A tyrosine, flanked by an asparagine and a glycine, juts from a helical stretch of UPF0738 protein A6K24_07015 from Metabacillus. It lies near an exposed strand edge, where a 69-residue minibinder docks. All structures and outcomes here come from computational prediction and assessment of the interface, not from measurement.

Target (possibly one domain of the protein): MNKRVELTKAMIDNNSLILHPESNSIEMQGLQAKGQMLVDSDQLAFIYILETADEFVYAGLPHTIWTELREAKDKGLKVILQIKEQNLELVELFDELDYLLENIKGNANYGEEMEKKVVELFSLT

Starting binder: MRPQFILMSAEKAKKVAEEGIKGYDVHLIIFEEDGNYELNVYRDGELVEEYEFEEKDDAIEKMLEVARR

Modelled complex:
Amino acid sequence: MNKRVELTKAMIDNNSLILHPESNSIEMQGLQAKGQMLVDSDQLAFIYILETADEFVYAGLPHTIWTELREAKDKGLKVILQIKEQNLELVELFDELDYLLENIKGNANYGEEMEKKVVELFSLT
Amino acid sequence: MRPQFILMSAEKAKKVAEEGIKGYDVHLIIFEEDGNYELNVYRDGELVEEYEFEEKDDAIEKMLEVARR
């Protein structure tokens, strides 16, 4: 079973970036943040890996929230996944993101659309 | 230099492979084809390992294992 959750709602609140899933179908109980990210070239998204006891949960960071993500990274904010008033810090997210941004810039191996979208929305030179 | 982890469609993965994987890093590409998940490992632009899994989690786990070598 492959579980994907899209984090389509992003808001900066005081000193944190708060992310919410698109739907309420996922529960916080048993979730752990793994500090590992991937690129999803087809969906123009980053993926942050979460884990339960027996499976991964793939938290999608779609390009529609990248403006907020960039602002939070520039401000050095904590990133918090919030589900039904429970919070989970997504540790290492900006360290992983910095690595991905460096790798994607000027790199056709990630797909042309992905490269262009990353450069545009993170204002890379 | 850290490995590069990429999920993409089979169509994109084939296009990128045909054009040539560039760079001296390790690229780990996962794509779905025919109901399975393929993991291709490139070192210095050459395909050096291929794996096939029925489950996405197994492909991701292998990818992370290979990256630690």

Each trial changes the best design so far, called the incumbent.

## Trial 1: Position 56

Q: Binder Lys56, at the start of the second helix, packs against target Asn2 and Tyr58, near the positively charged target Arg4. What does K56L do?

A: It is predicted to boost binding and becomes the incumbent. Leucine keeps the packing and a backbone hydrogen bond to Asn2, so the gain probably comes from removing charge repulsion.

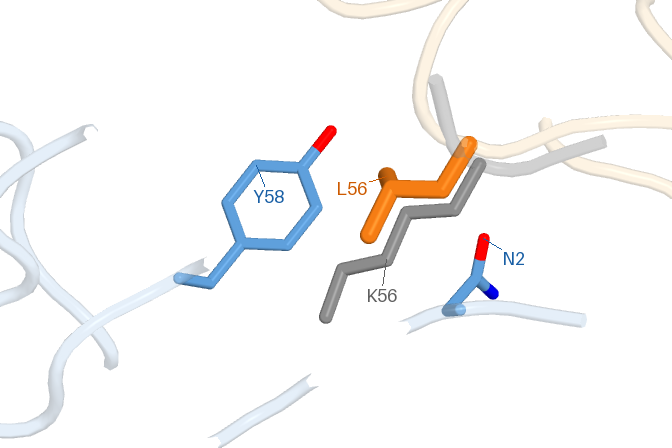
K56L beside target Asn2 and Tyr58, with the old side chain gray, the new one orange and target residues blue. Dashes in these pictures mark polar contacts in a single prediction; the text follows the consensus of the predictions, so the two can differ.

## Trial 2: Position 56

Q: Binder Leu56 rests on target Asn2 and Tyr58. How does its isomer fare in L56I?

A: The calculation disfavors it. Isoleucine keeps Tyr58 but loses Asn2, perhaps because branching close to the backbone fits this spot poorly.

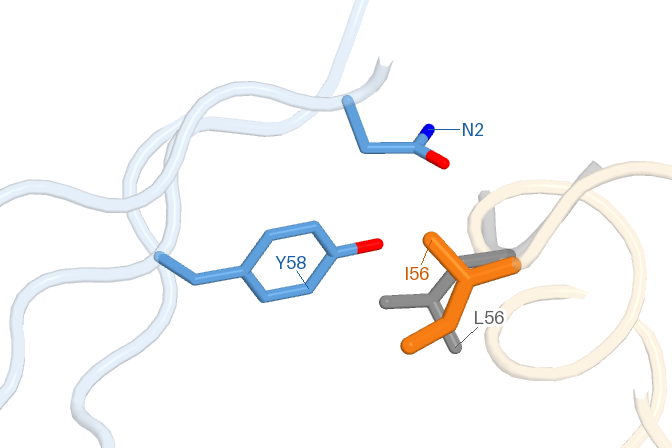
L56I with target Asn2 and Tyr58.

## Trial 3: Positions 37 and 56

Q: Binder Tyr37, on the third strand, hydrogen-bonds to target Asn2, which binder Leu56 also touches. What about Y37D with L56P?

A: Predicted binding is about the same, so the incumbent stays. Asp37 finds no steady partner, and Pro56 shifts onto target Met1. Contacts gained and lost elsewhere may cancel out.

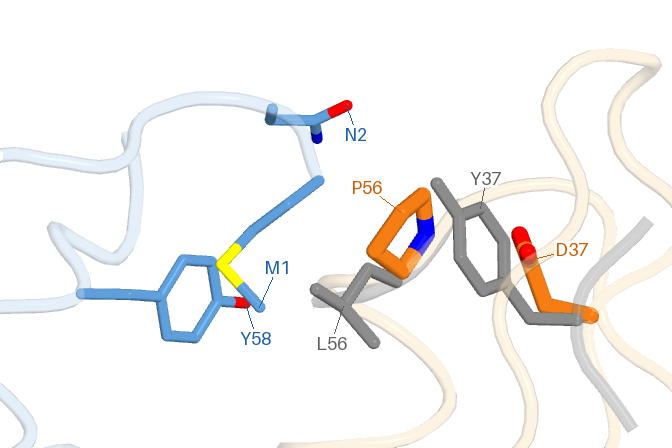
Y37D and L56P near target Met1, Asn2 and Tyr58.

## Trial 4: Position 12

Q: Binder Lys12, in the first helix, hydrogen-bonds to target Ser41 and forms a salt bridge with target Asp42. What follows from K12E?

A: The change is predicted to diminish binding. Glutamate gives up those bonds and packs on target Gly111. A negative charge is probably unwelcome so near Asp42.

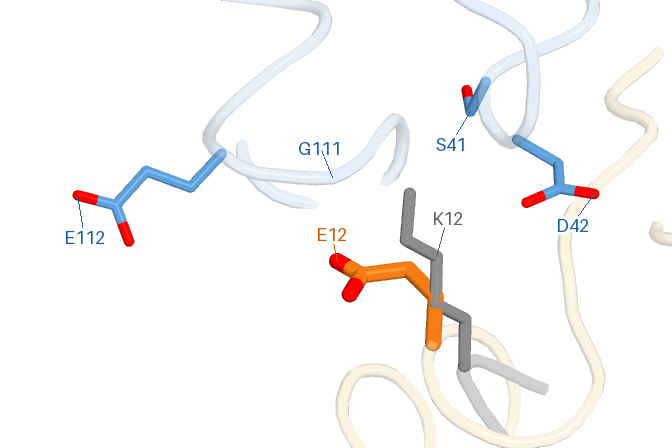
K12E among target Ser41, Asp42, Gly111 and Glu112.

## Trial 5: Positions 12 and 56

Q: Binder Lys12 bonds to target Ser41 and Asp42, while binder Leu56 contacts target Asn2 and Tyr58. How does K12F with L56I fare?

A: The pair is strongly disfavored by the calculation. Phe12 packs against target Ser41, Tyr110 and Gly111, and Ile56 keeps only Asn2. L56I was already costly alone, and the bulky ring may add to the penalty.

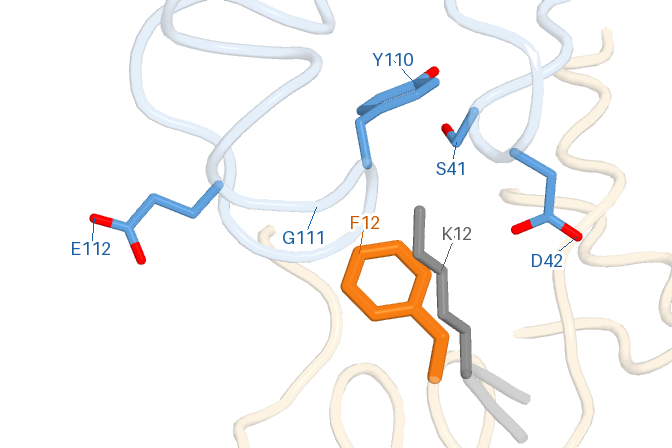
K12F beside target Ser41, Asp42, Tyr110 and Gly111.

## Trial 6: Position 37

Q: Y37F removes the hydroxyl from binder Tyr37, which hydrogen-bonds to target Asn2. Does it matter?

A: The calculation is essentially indifferent, and the incumbent stays. Phenylalanine packs against Asn2, suggesting the hydrogen bond contributes little.

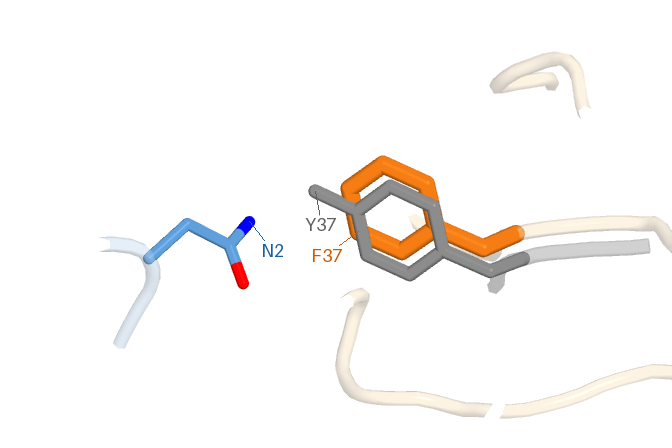
Y37F next to target Asn2.

## Trial 7: Positions 20 and 57

Q: Binder Gly20, in a loop, grazes target Asn109. Binder Asp57, in the second helix, hydrogen-bonds to target Tyr58 and the backbone of target Phe56. What do G20D and D57T do together?

A: They are predicted to diminish binding sharply, and the binder can no longer be placed reliably. The loop may need glycine's flexibility, or the interface may need aspartate's hydrogen bonds; this trial cannot separate the two.

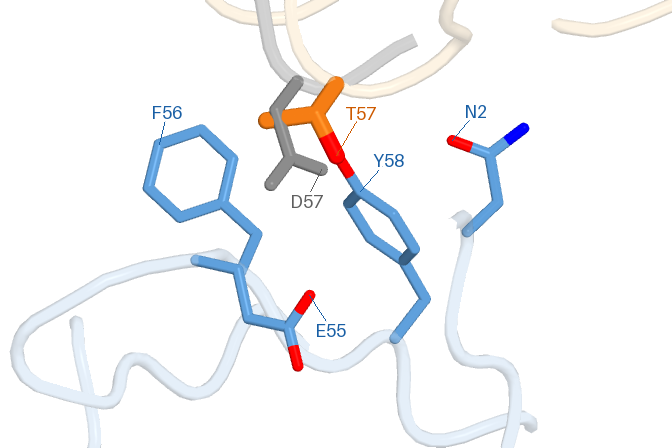
D57T with target Asn2, Glu55, Phe56 and Tyr58.

## Trial 8: Positions 12 and 56

Q: Binder Lys12 still engages target Ser41 and Asp42, and binder Leu56 sits on target Asn2 and Tyr58. What about K12L with L56F?

A: The calculation favors the pair, and both changes join the incumbent. Leu12 packs on target Ser41 and Gly111, while binder Phe56 keeps Asn2 and Tyr58 as neighbors. Nonpolar packing plausibly outweighs the lost salt bridge, though neither change can be credited alone.

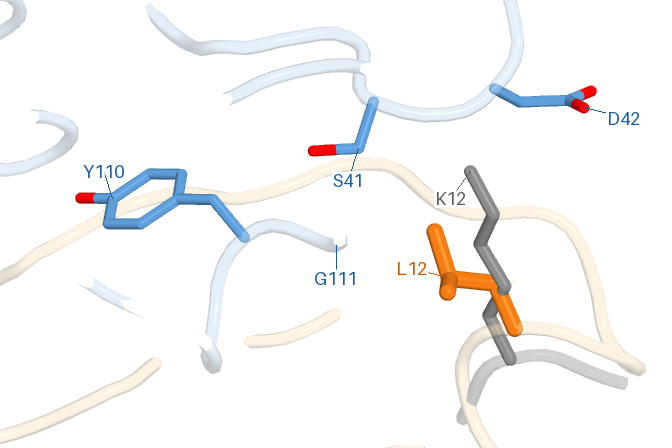
K12L among target Ser41, Asp42, Tyr110 and Gly111.

## Trial 9: Position 37

Q: Binder Tyr37 now only brushes target Asn2. What does Y37F do in this setting?

A: Predicted binding is virtually unchanged, so tyrosine stays. Phe37 makes no lasting target contact, as fits a peripheral position.

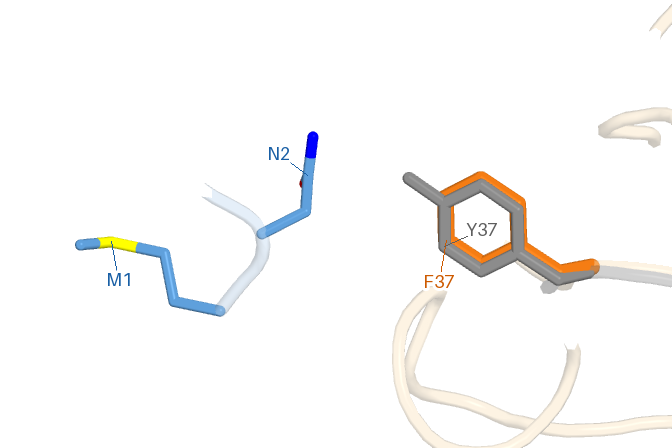
Y37F near target Met1 and Asn2.

## Trial 10: Positions 7 and 64

Q: Binder Leu7, on the first strand, makes backbone hydrogen bonds with target Val39 and Ser41 and packs on target Asp40. Binder Leu64, in the second helix, touches target Gln36. How do L7V and L64R fare?

A: Together they are disfavored by the calculation. Val7 keeps the same partners, while Arg64 hydrogen-bonds to Gln36, packs on target Phe56 and forms a salt bridge with target Glu51. These additions do not explain the decline; shrinking one leucine or putting a charge in place of the other may carry a cost.

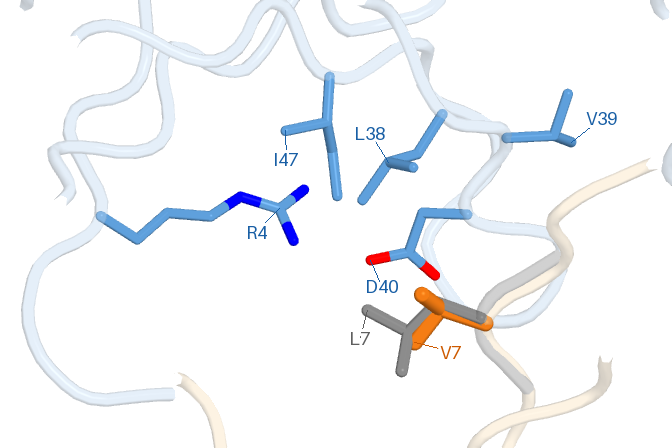
L7V with target Leu38, Val39, Asp40 and Ile47.

## Trial 11: Position 25

Q: Binder Asp25, on the second strand, has no steady target contact. What does neutralizing it with D25N do?

A: It is predicted to boost binding and is carried forward. Asn25 has no steady contact either, so the cause is unclear. Binder Gln4 trades its hydrogen bond to target Tyr110 for bonds to target Asn107 and Asn109, hinting at an indirect effect.

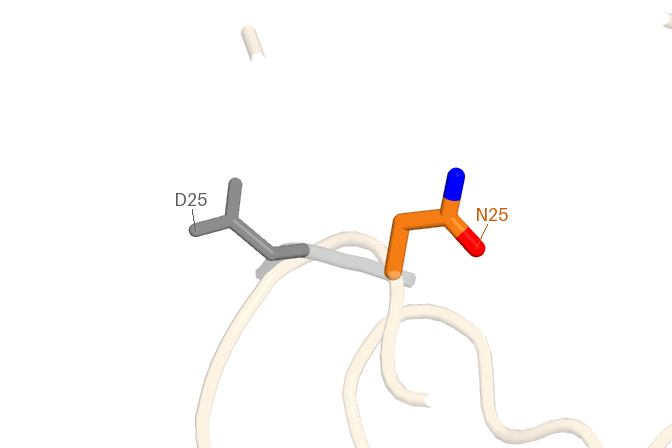
D25N, with no target residue close enough to draw.

## Trial 12: Position 2

Q: In the incumbent, binder Arg2, in the opening loop, forms a salt bridge with target Glu96, packs on target Tyr99 and hydrogen-bonds to it through the backbone. What does R2V do?

A: The calculation strongly disfavors it. Valine retains the Tyr99 contacts but cannot pair with Glu96, which points to the value of a long, positive side chain.

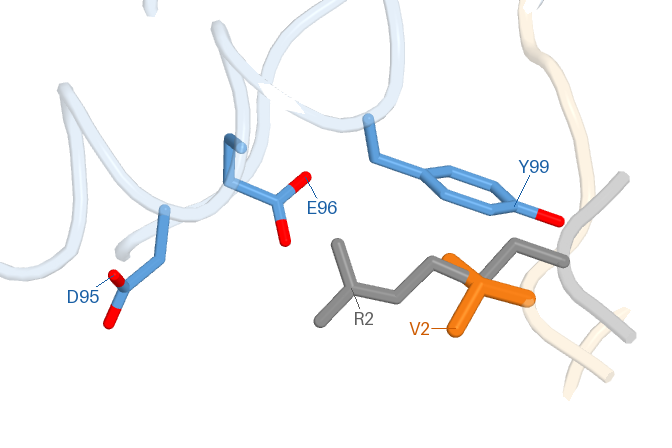
R2V facing target Asp95, Glu96 and Tyr99.

## Trial 13: Position 21

Q: Binder Ile21, a loop residue, makes only glancing contact with target Asn109. How does I21K fare?

A: It is predicted to diminish binding greatly. Lysine also just skims Asn109, but neighboring binder Lys22 loses its backbone hydrogen bond to that residue. Isoleucine may help hold the loop in shape.

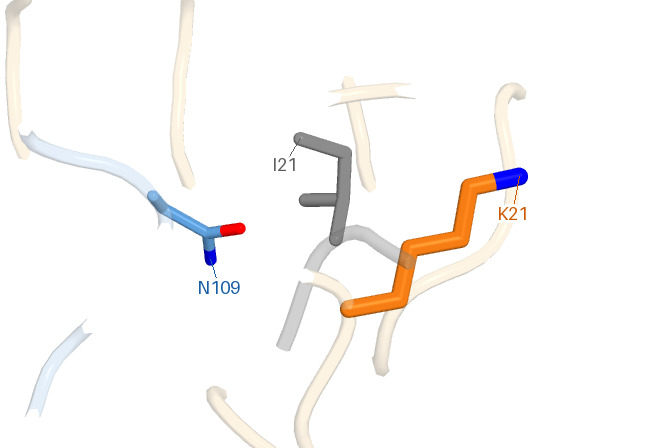
I21K near target Asn109.

## Trial 14: Positions 2 and 21

Q: Binder Arg2 engages target Glu96 and Tyr99, and binder Ile21 lies at the fringe of target Asn109. What happens with R2S and I21V?

A: This combination is heavily disfavored by the calculation. Ser2 keeps Tyr99 but loses the salt bridge, while Val21 stays marginal. Losing arginine could account for the drop, though valine's share is unknown.

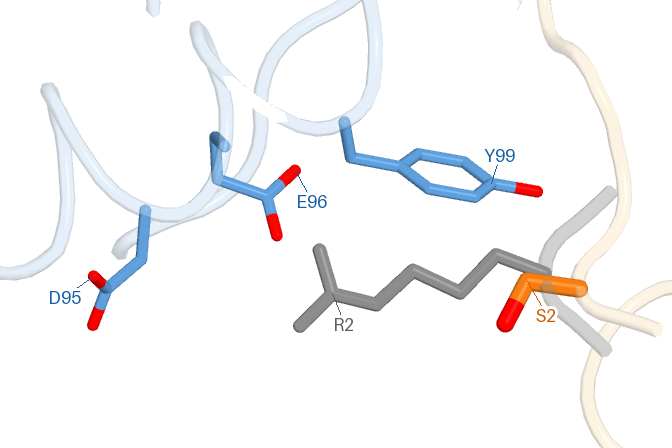
R2S with target Asp95, Glu96 and Tyr99.

## Trial 15: Position 2

Q: Binder Arg2 lies against target Tyr99 and pairs with target Glu96. What does reversing its charge with R2E do?

A: The reversal is predicted to diminish binding steeply. Glutamate preserves the Tyr99 contacts but sets a negative charge beside Glu96, probably turning attraction into repulsion.

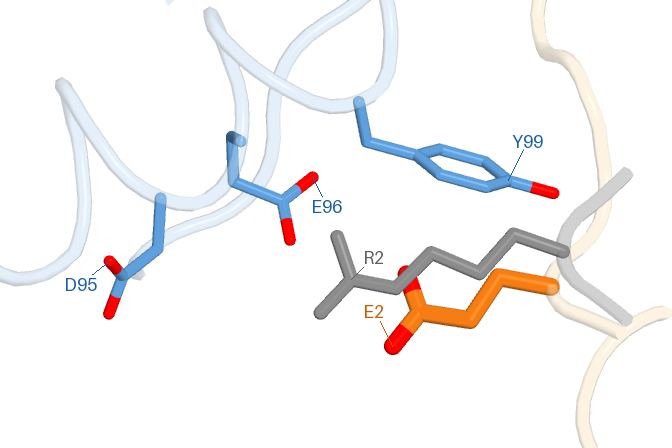
R2E opposite target Asp95, Glu96 and Tyr99.

## Trial 16: Positions 4 and 20

Q: Binder Gln4, on the first strand, hydrogen-bonds to target Asn107 and Asn109 and packs on target Tyr110. Binder Gly20 grazes Asn109. What about Q4I with G20N?

A: The calculation disfavors them by a wide margin. Ile4 packs against target Tyr99, Leu100, Asn103 and Tyr110 but cannot make glutamine's hydrogen bonds, and Asn20 has no steady contact. Either the lost bonds or the lost glycine could be responsible.

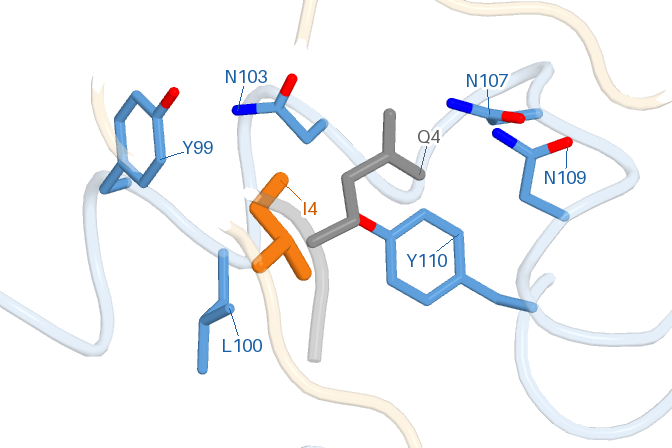
Q4I among target Tyr99, Leu100, Asn103, Asn107, Asn109 and Tyr110.

## The resulting design

The best design is the incumbent from trial 11, carrying K12L, D25N and K56F relative to the start. It is predicted to bind far better than the starting binder, with a confidently modelled interface.

Final binder: MRPQFILMSAELAKKVAEEGIKGYNVHLIIFEEDGNYELNVYRDGELVEEYEFEEFDDAIEKMLEVARR

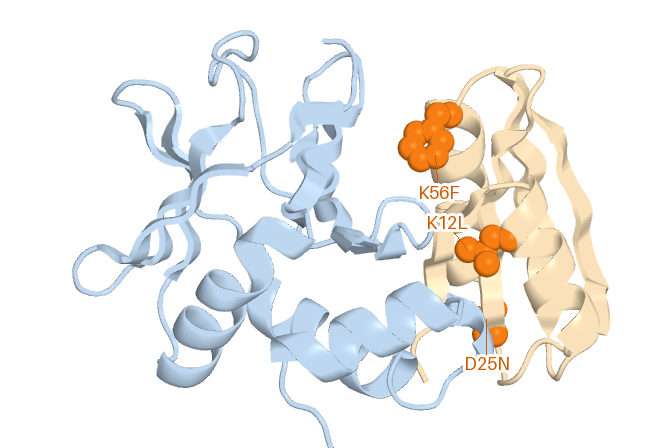
The final complex, with the target pale blue, the binder pale orange and side chains that differ from the start as orange spheres.

## What this target wants

The predictions favor a binder whose first strand pairs, through the backbones of Phe5 and Leu7, with target Val39 and Ser41. On one side, binder Arg2 supplies a long, positive side chain for target Glu96 and Tyr99, while binder Gln4 offers hydrogen bonds to target Asn107 and Asn109 and, with binder Ile6, packs on target Tyr110.

On the other side, binder Asp57 hydrogen-bonds to target Tyr58, and binder Ile60 covers target Leu38, Phe56 and Tyr58. Binder position 56 suits leucine or, when paired with Leu12, phenylalanine. Asparagine is preferred to aspartate at binder position 25, and position 37 appears tolerant.

The calculations argue against replacing binder Arg2, and against glutamate at binder position 12, lysine at 21, and lysine or isoleucine at 56. Binder Gln4, Leu7, Gly20, Asp57 and Leu64 are worth keeping too, although each was changed only as part of a disfavored pair.